Substitutions in a minibinder against a 4Fe-4S Wbl-type domain-containing protein

A helical tryptophan flanked by acidic residues marked the binding site on the target, a 4Fe-4S Wbl-type domain-containing protein from Phascolarctobacterium succinatutens. All structures and binding effects described here were predicted, and none was measured.

Target sequence: MKAHVQYFCGHEADVDLVGSAAVRQQKLAGLKKSLCAACLAEAWNACVAGCLPREMSIDQWEREYPDCRRMKVDAEKGTVIAWVPENRA

Starting 88-residue minibinder: MEELRKLMNELLEVAKEAAKEAPPINRAIIERYYEEAKEIINEGKEQREKVKEVLSIDEFPFVIDYMKQKENFKEFRRILIELIRLLR

Predicted structure:
């Protein structure tokens, strides 16, 4: 079922929704509270501007980057990717 | 693994509590994350696979970034680290 949605960021898309009518309405309501994929990617790029990604173990991350705010979990590897400012280690 | 499900739910509740005071965009991100993660937790697949999916949701890095500013970040961080360690 295709539905037209306007995301929280104001961008619009047609999305395929699966499930019963009630489930589809819940999913549509959730999307209206969301950023579209492009806006999420853009926000992340701005967030990590001037930084380089560095893969490390969770133990290393816990020890070395208590103040690092820019991280993603690589759940398949069980590692962390931390974005570290270019002119620092 | 009842422990993994408990930890996932605790993580979500800590984030949701912090979201009550969040600016509109952060609140929307956290609430969306919460809803997507709850959907995954309620599926009939293995708990370890659910943890991988929950930690891979697109909004999650932004949830982490917001949580680092909050008083309850220590609890959030503890649970997150434990979940990652238990994936193996």
């Amino acid at each position: 079922m295709k539905a037209h949605v306007q995301y929280f960021c104001g961008h619009e898309a047609d999305v395929d929704l699966v499930g019963s009518a009630a489930v589809r309405q819940q999913k549509l309501a959730g999307l209206k509270k969301s950023l579209c994929a492009a806006c999420l990617a853009e926000a992340w790029n701005a967030c990590v501007a001037g930084c380089l990604p560095r893969e490390m173990s969770i133990d290393q991350w816990e020890r070395e980057y208590p103040d690092c705010r820019r991280m993603k979990v690589d759940a398949e590897k069980g590692t962390v990717i931390a974005w570290v400012p270019e002119n620092r280690a | 693994m009842e422990e993994l499900r408990k930890l996932m739910n605790e993580l979500l509740e800590v984030a949701k509590e912090a979201a009550k005071e969040a600016p509109p965009i952060n609140r929307a991100i956290i609430e969306r994350y919460y809803e997507e993660a709850k959907e995954i937790i309620n599926e009939g697949k293995e708990q370890r696979e659910k943890v991988k999916e929950v930690l891979s949701i697109d909004e999650f890095p932004f949830v982490i970034d917001y949580m680092k500013q909050k008083e309850n970040f220590k609890e959030f961080r503890r649970i997150l680290i434990e979940l990652i360690r238990l994936l193996r």

That tryptophan, Trp61, lay against the binder's fifth helix. The fourth helix covered target Leu40, Ala43, Trp44 and the strand residue Met71, while the second reached target Phe8 and Leu35. A script chose the substitutions, and each round was built on and compared with the incumbent, the best design so far.

Round 1 tried M67I, which was computed to be strongly favorable. The methionine, in a binder loop, had no stable target contact, whereas Ile67 made a backbone hydrogen bond to target Arg69. Binder Phe60 also gained contact with target Met71 and Val73, and binder Phe73 with target Asp67, although a few other contacts lapsed. The beta-branched side chain may have steadied the loop. This design became the incumbent.

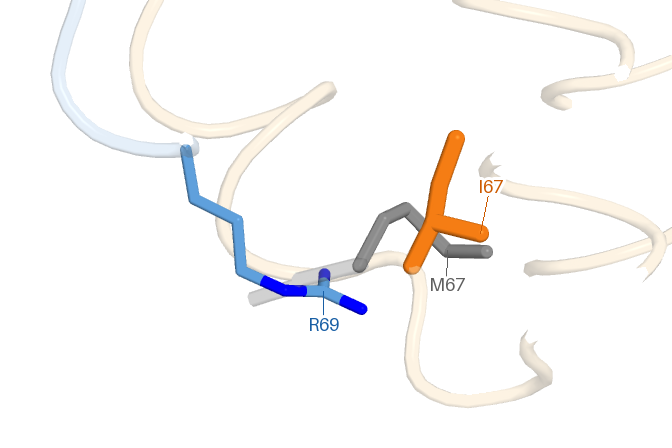
M67I is shown beside target Arg69, with the old side chain gray, the new one orange and the target blue. Only one of the repeated predictions is pictured each time, with dashes for its possible hydrogen bonds; some don't hold up in repeat predictions, and the text doesn't count them.

In round 2, F73Y was computed to be strongly unfavorable. Phe73, on the fifth helix, had rested against target Asp67 and Arg69, but tyrosine only grazed target Trp61. The binder's new Phe60 contacts and Ile67 hydrogen bond also disappeared, suggesting that the added hydroxyl fitted poorly and displaced the ring.

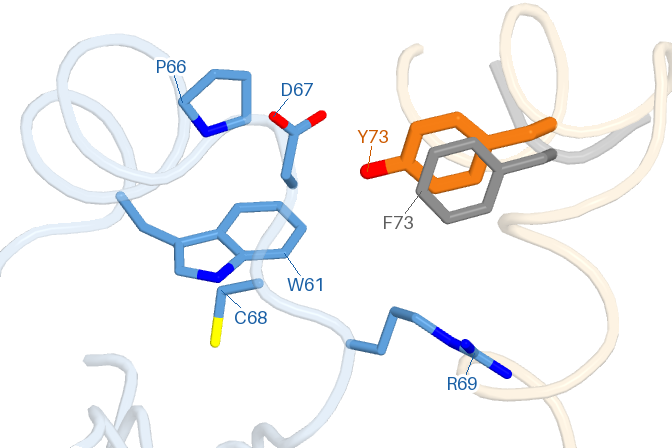
F73Y is shown with target Trp61, Pro66, Asp67, Cys68 and Arg69.

L11M, in round 3, was computed to be neutral and was not kept. Neither side chain at this first-helix position engaged the target consistently.

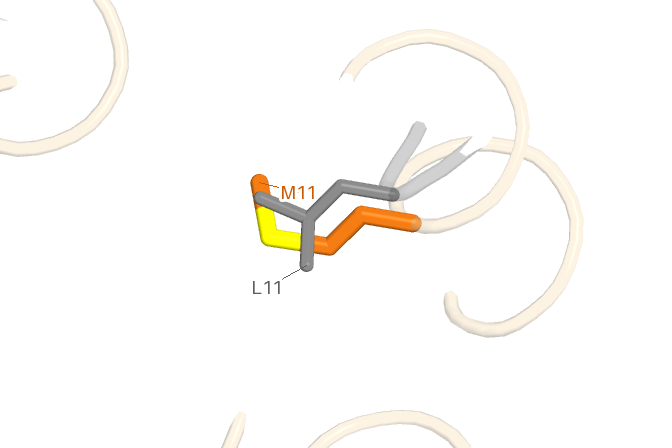
L11M is shown with no target residue near enough to draw.

Round 4 brought R77E, computed to be unfavorable. From the fifth helix, Arg77 had lain against target Trp61 and Pro66 and hydrogen-bonded to the backbone of Glu62 and Tyr65. Glutamate kept only the Trp61 contact, probably because it is shorter and cannot donate hydrogen bonds to backbone carbonyls.

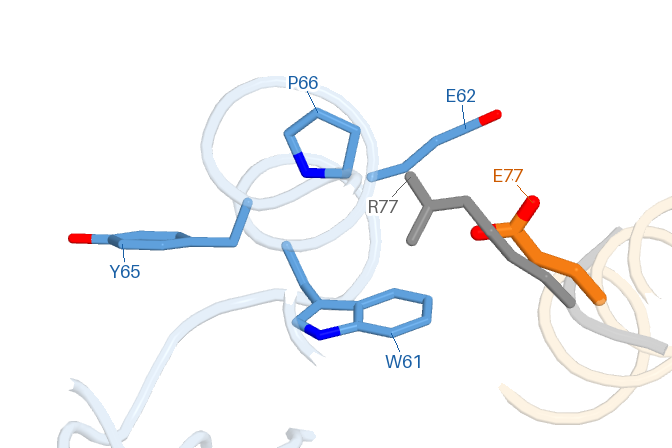
R77E is shown with target Trp61, Glu62, Tyr65 and Pro66.

The computed effect of R85H in round 5 was strongly unfavorable. Arg85, further along the same helix, had formed salt bridges with target Asp59 and Glu62, and the variant could not be placed reliably on the target. Histidine, shorter and mostly uncharged, was presumably a poor partner for that acidic pair.

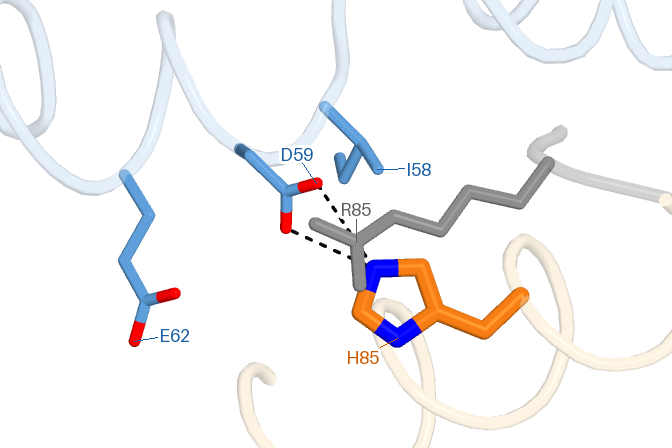
R85H is shown with target Ile58, Asp59 and Glu62.

Round 6 combined R32Y/E35D/I67Q and was computed to be strongly unfavorable. On the second helix, Tyr32 kept the arginine's contact with target Ser34 but lost Leu31, while Asp35 gained a salt bridge to target Lys33. Binder Gln67 merely brushed target Arg69, without the backbone hydrogen bond. Losing the isoleucine plausibly contributed, but the effects could not be separated.

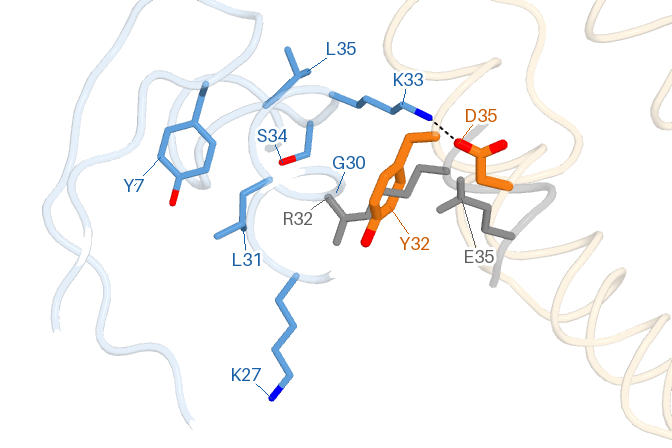
R32Y/E35D is shown with nearby target residues, including Leu31, Lys33 and Ser34.

A28P/F60Y/R85L, in round 7, was also computed to be strongly unfavorable. Binder Pro28 added contact with target Phe8, though proline may have strained the second helix. On the fourth, Tyr60 held target Val73 but gave up Met71, and binder Leu85 lost the arginine's salt bridges. That loss echoed round 5, although any of the three substitutions could have mattered.

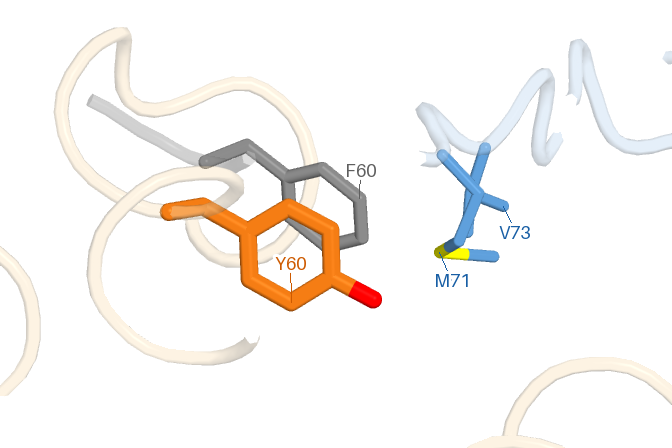
F60Y is shown with target Met71 and Val73.

For R32G/I81M/R88M in round 8, the computed result was strongly unfavorable. In the incumbent, Arg32 had touched target Leu31 and Ser34, fifth-helix Ile81 had nestled among target Ile58, Trp61 and Glu62, and terminal Arg88 had paired with target Asp59. The variant gave no dependable model of the complex, so the cause stayed unresolved.

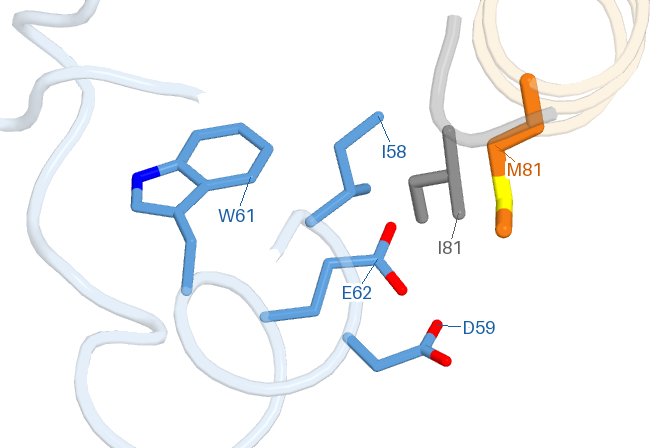
I81M is shown with target Ile58, Asp59, Trp61 and Glu62.

Round 9 tested K52H/F62W/R77M, computed to be strongly unfavorable. It replaced the third-helix lysine that paired with target Glu76, enlarged the fourth-helix ring facing target Leu40, Ala43 and Trp44, and removed the hydrogen-bonding group of binder Arg77. The binder's placement became uncertain, and no single substitution could be blamed.

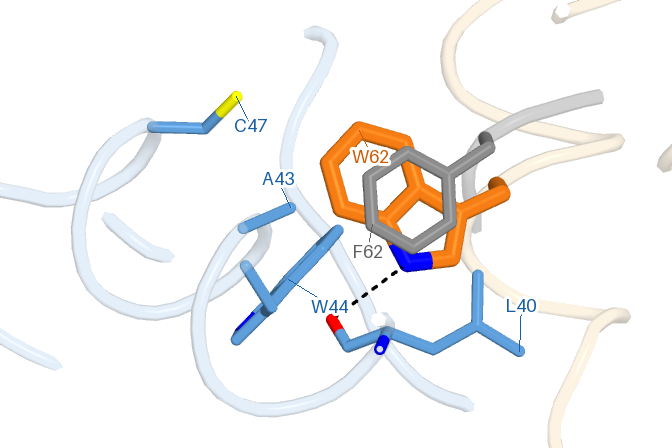
F62W is shown with target Leu40, Ala43, Trp44 and Cys47.

In round 10, R32S alone was computed to be unfavorable. Serine still touched target Ser34 but no longer Leu31, and the hydrogen bond from binder Ile67 to target Arg69 was lost. Arginine's reach therefore seemed useful on this part of the second helix.

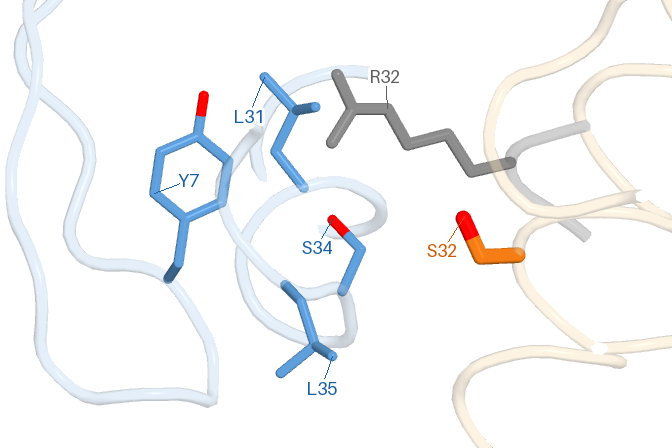
R32S is shown with target Tyr7, Leu31, Ser34 and Leu35.

E39W/R77A/R85H followed in round 11 and was computed to be strongly unfavorable. Second-helix Glu39 had formed a salt bridge with target Lys27, and the two arginines had gripped the region around target Glu62. No trustworthy binding arrangement emerged, as had already happened with R85H alone.

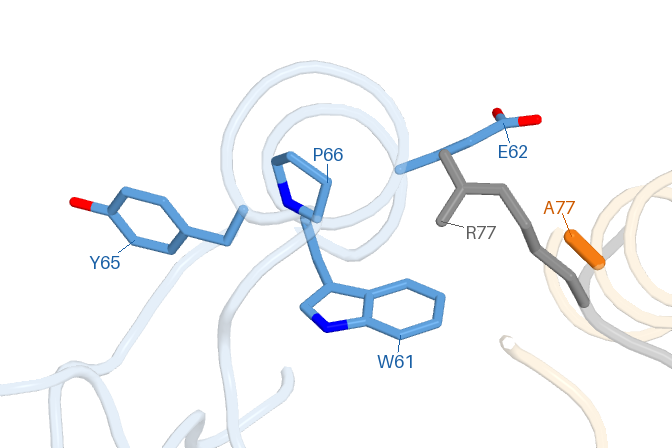
R77A is shown with target Trp61, Glu62, Tyr65 and Pro66.

Round 12 combined I25F/D65F/R88Q and was computed to be favorable. On the second helix, Ile25 had only skimmed target Lys33, whereas Phe25 lay against target Phe8 and Leu35. On the fourth, Phe65 settled onto target Cys47, Arg69 and Arg70, which the aspartate had scarcely reached. Binder Gln88 traded the salt bridge with target Asp59 for a hydrogen bond to the backbone of target Gly78. Burial of more nonpolar surface was a plausible explanation, though no substitution was tested alone. All three entered the incumbent.

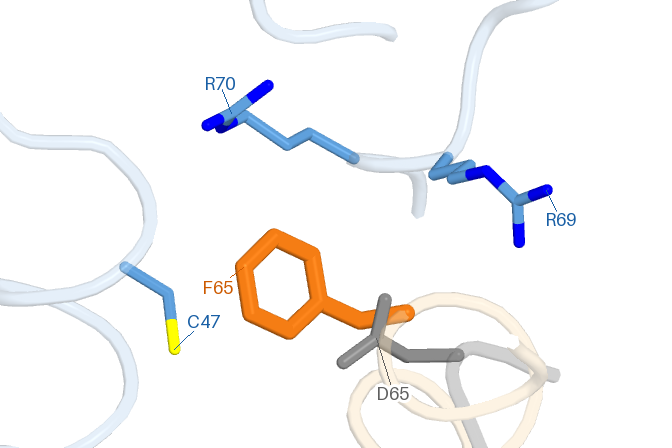
D65F is shown with target Cys47, Arg69 and Arg70.

I64Y, in round 13, was computed to be strongly unfavorable. Fourth-helix Ile64 had touched target Met71, and tyrosine added target Trp61 and Arg69 and a hydrogen bond to the backbone of Cys68. However, binder Ile67 lost its hydrogen bond, binder Phe73 left target Asp67, and binder Phe62 left target Cys47. The larger ring apparently made its contacts at the expense of the surrounding fit.

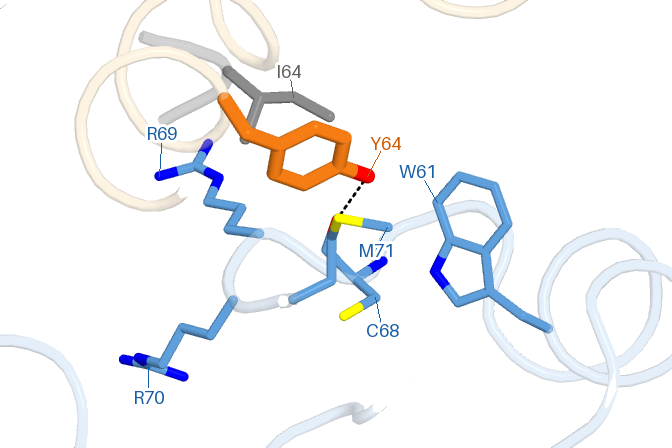
I64Y is shown with target Trp61, Cys68, Arg69, Arg70 and Met71.

The computed effect of F62L in round 14 was favorable. Leucine kept this fourth-helix position's contacts with target Leu40, Ala43 and Trp44, dropping Cys47. Binder Glu59 left target Leu40, while second-helix Ala28, Ile29 and Arg32 gained contact with target Phe8, Leu35 and Lys33, respectively. The smaller side chain may have let the second helix sit closer. The substitution was carried forward.

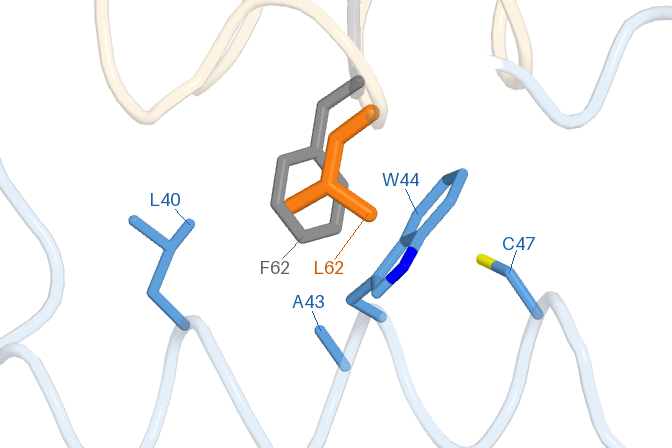
F62L is shown with target Leu40, Ala43, Trp44 and Cys47.

Round 15 applied I64Y to the new incumbent, and it was again computed to be strongly unfavorable. Isoleucine had rested on target Met71, but with tyrosine the complex could no longer be modelled with confidence. The smaller neighbor at binder position 62 evidently did not make the ring tolerable.

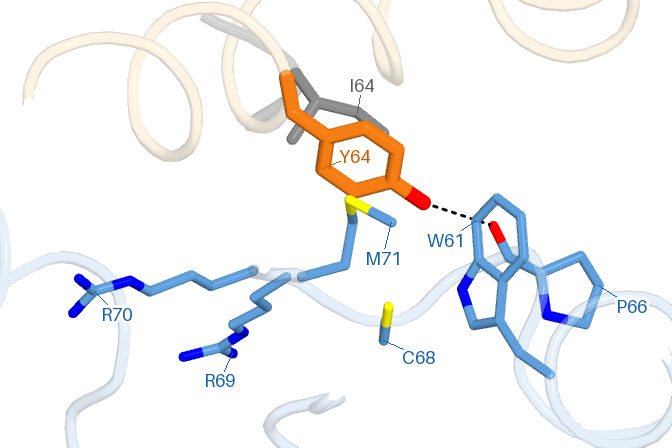
I64Y is shown with target Trp61, Pro66 and Cys68 through Met71.

In round 16, K68S was computed to be essentially neutral. The loop lysine had leaned on target Arg69, bringing like charges together. Serine made a backbone hydrogen bond to that arginine instead, but binder Phe60 lost contact with target Met71. The changes may have cancelled, and the incumbent stayed.

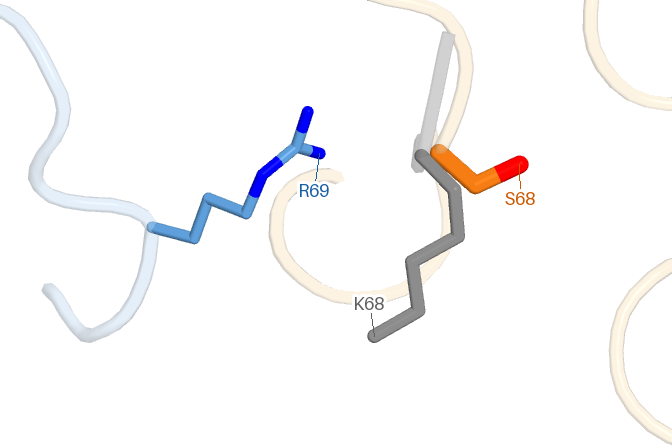
K68S is shown with target Arg69.

The best design overall came from round 14 and carried I25F/F62L/D65F/M67I/R88Q. It was computed to be far more favorable than the start, with a confidently predicted interface.

Final sequence: MEELRKLMNELLEVAKEAAKEAPPFNRAIIERYYEEAKEIINEGKEQREKVKEVLSIDEFPLVIFYIKQKENFKEFRRILIELIRLLQ

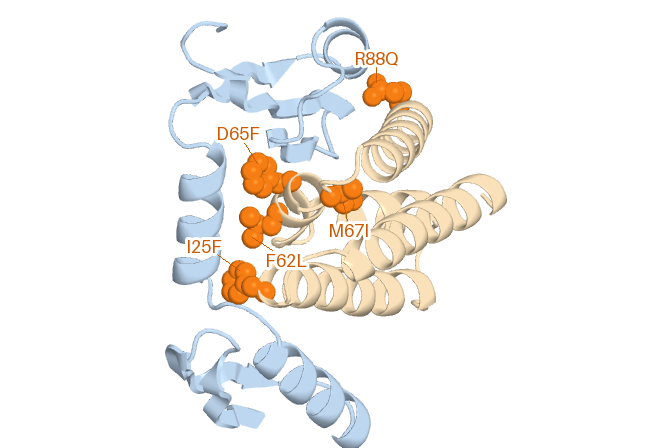
The final complex is shown with the target pale blue, the binder pale orange and side chains that differ from the start as orange spheres.

Taken together, the predictions favored long, positively charged hydrogen-bond donors on the fifth helix: Arg77 for target Trp61 and the nearby backbone, and Arg85 for target Asp59 and Glu62. They favored nonpolar side chains across the fourth helix, with Leu62 on the patch around target Trp44 and Ile64 on target Met71, alongside binder Phe60. Binder Ile81 and Ile84 covered target Ile58, though neither was varied alone. Phenylalanine was preferred at binder position 73, arginine at 32 and isoleucine at 67, the last perhaps for loop shape, since its hydrogen bond was not among the final contacts. Binder Phe25, Phe65 and Gln88 were supported only as a group. The predictions argued against tyrosine at binder positions 64 and 73, and against the shorter, neutral or acidic replacements tried for the arginines at 32, 77 and 85.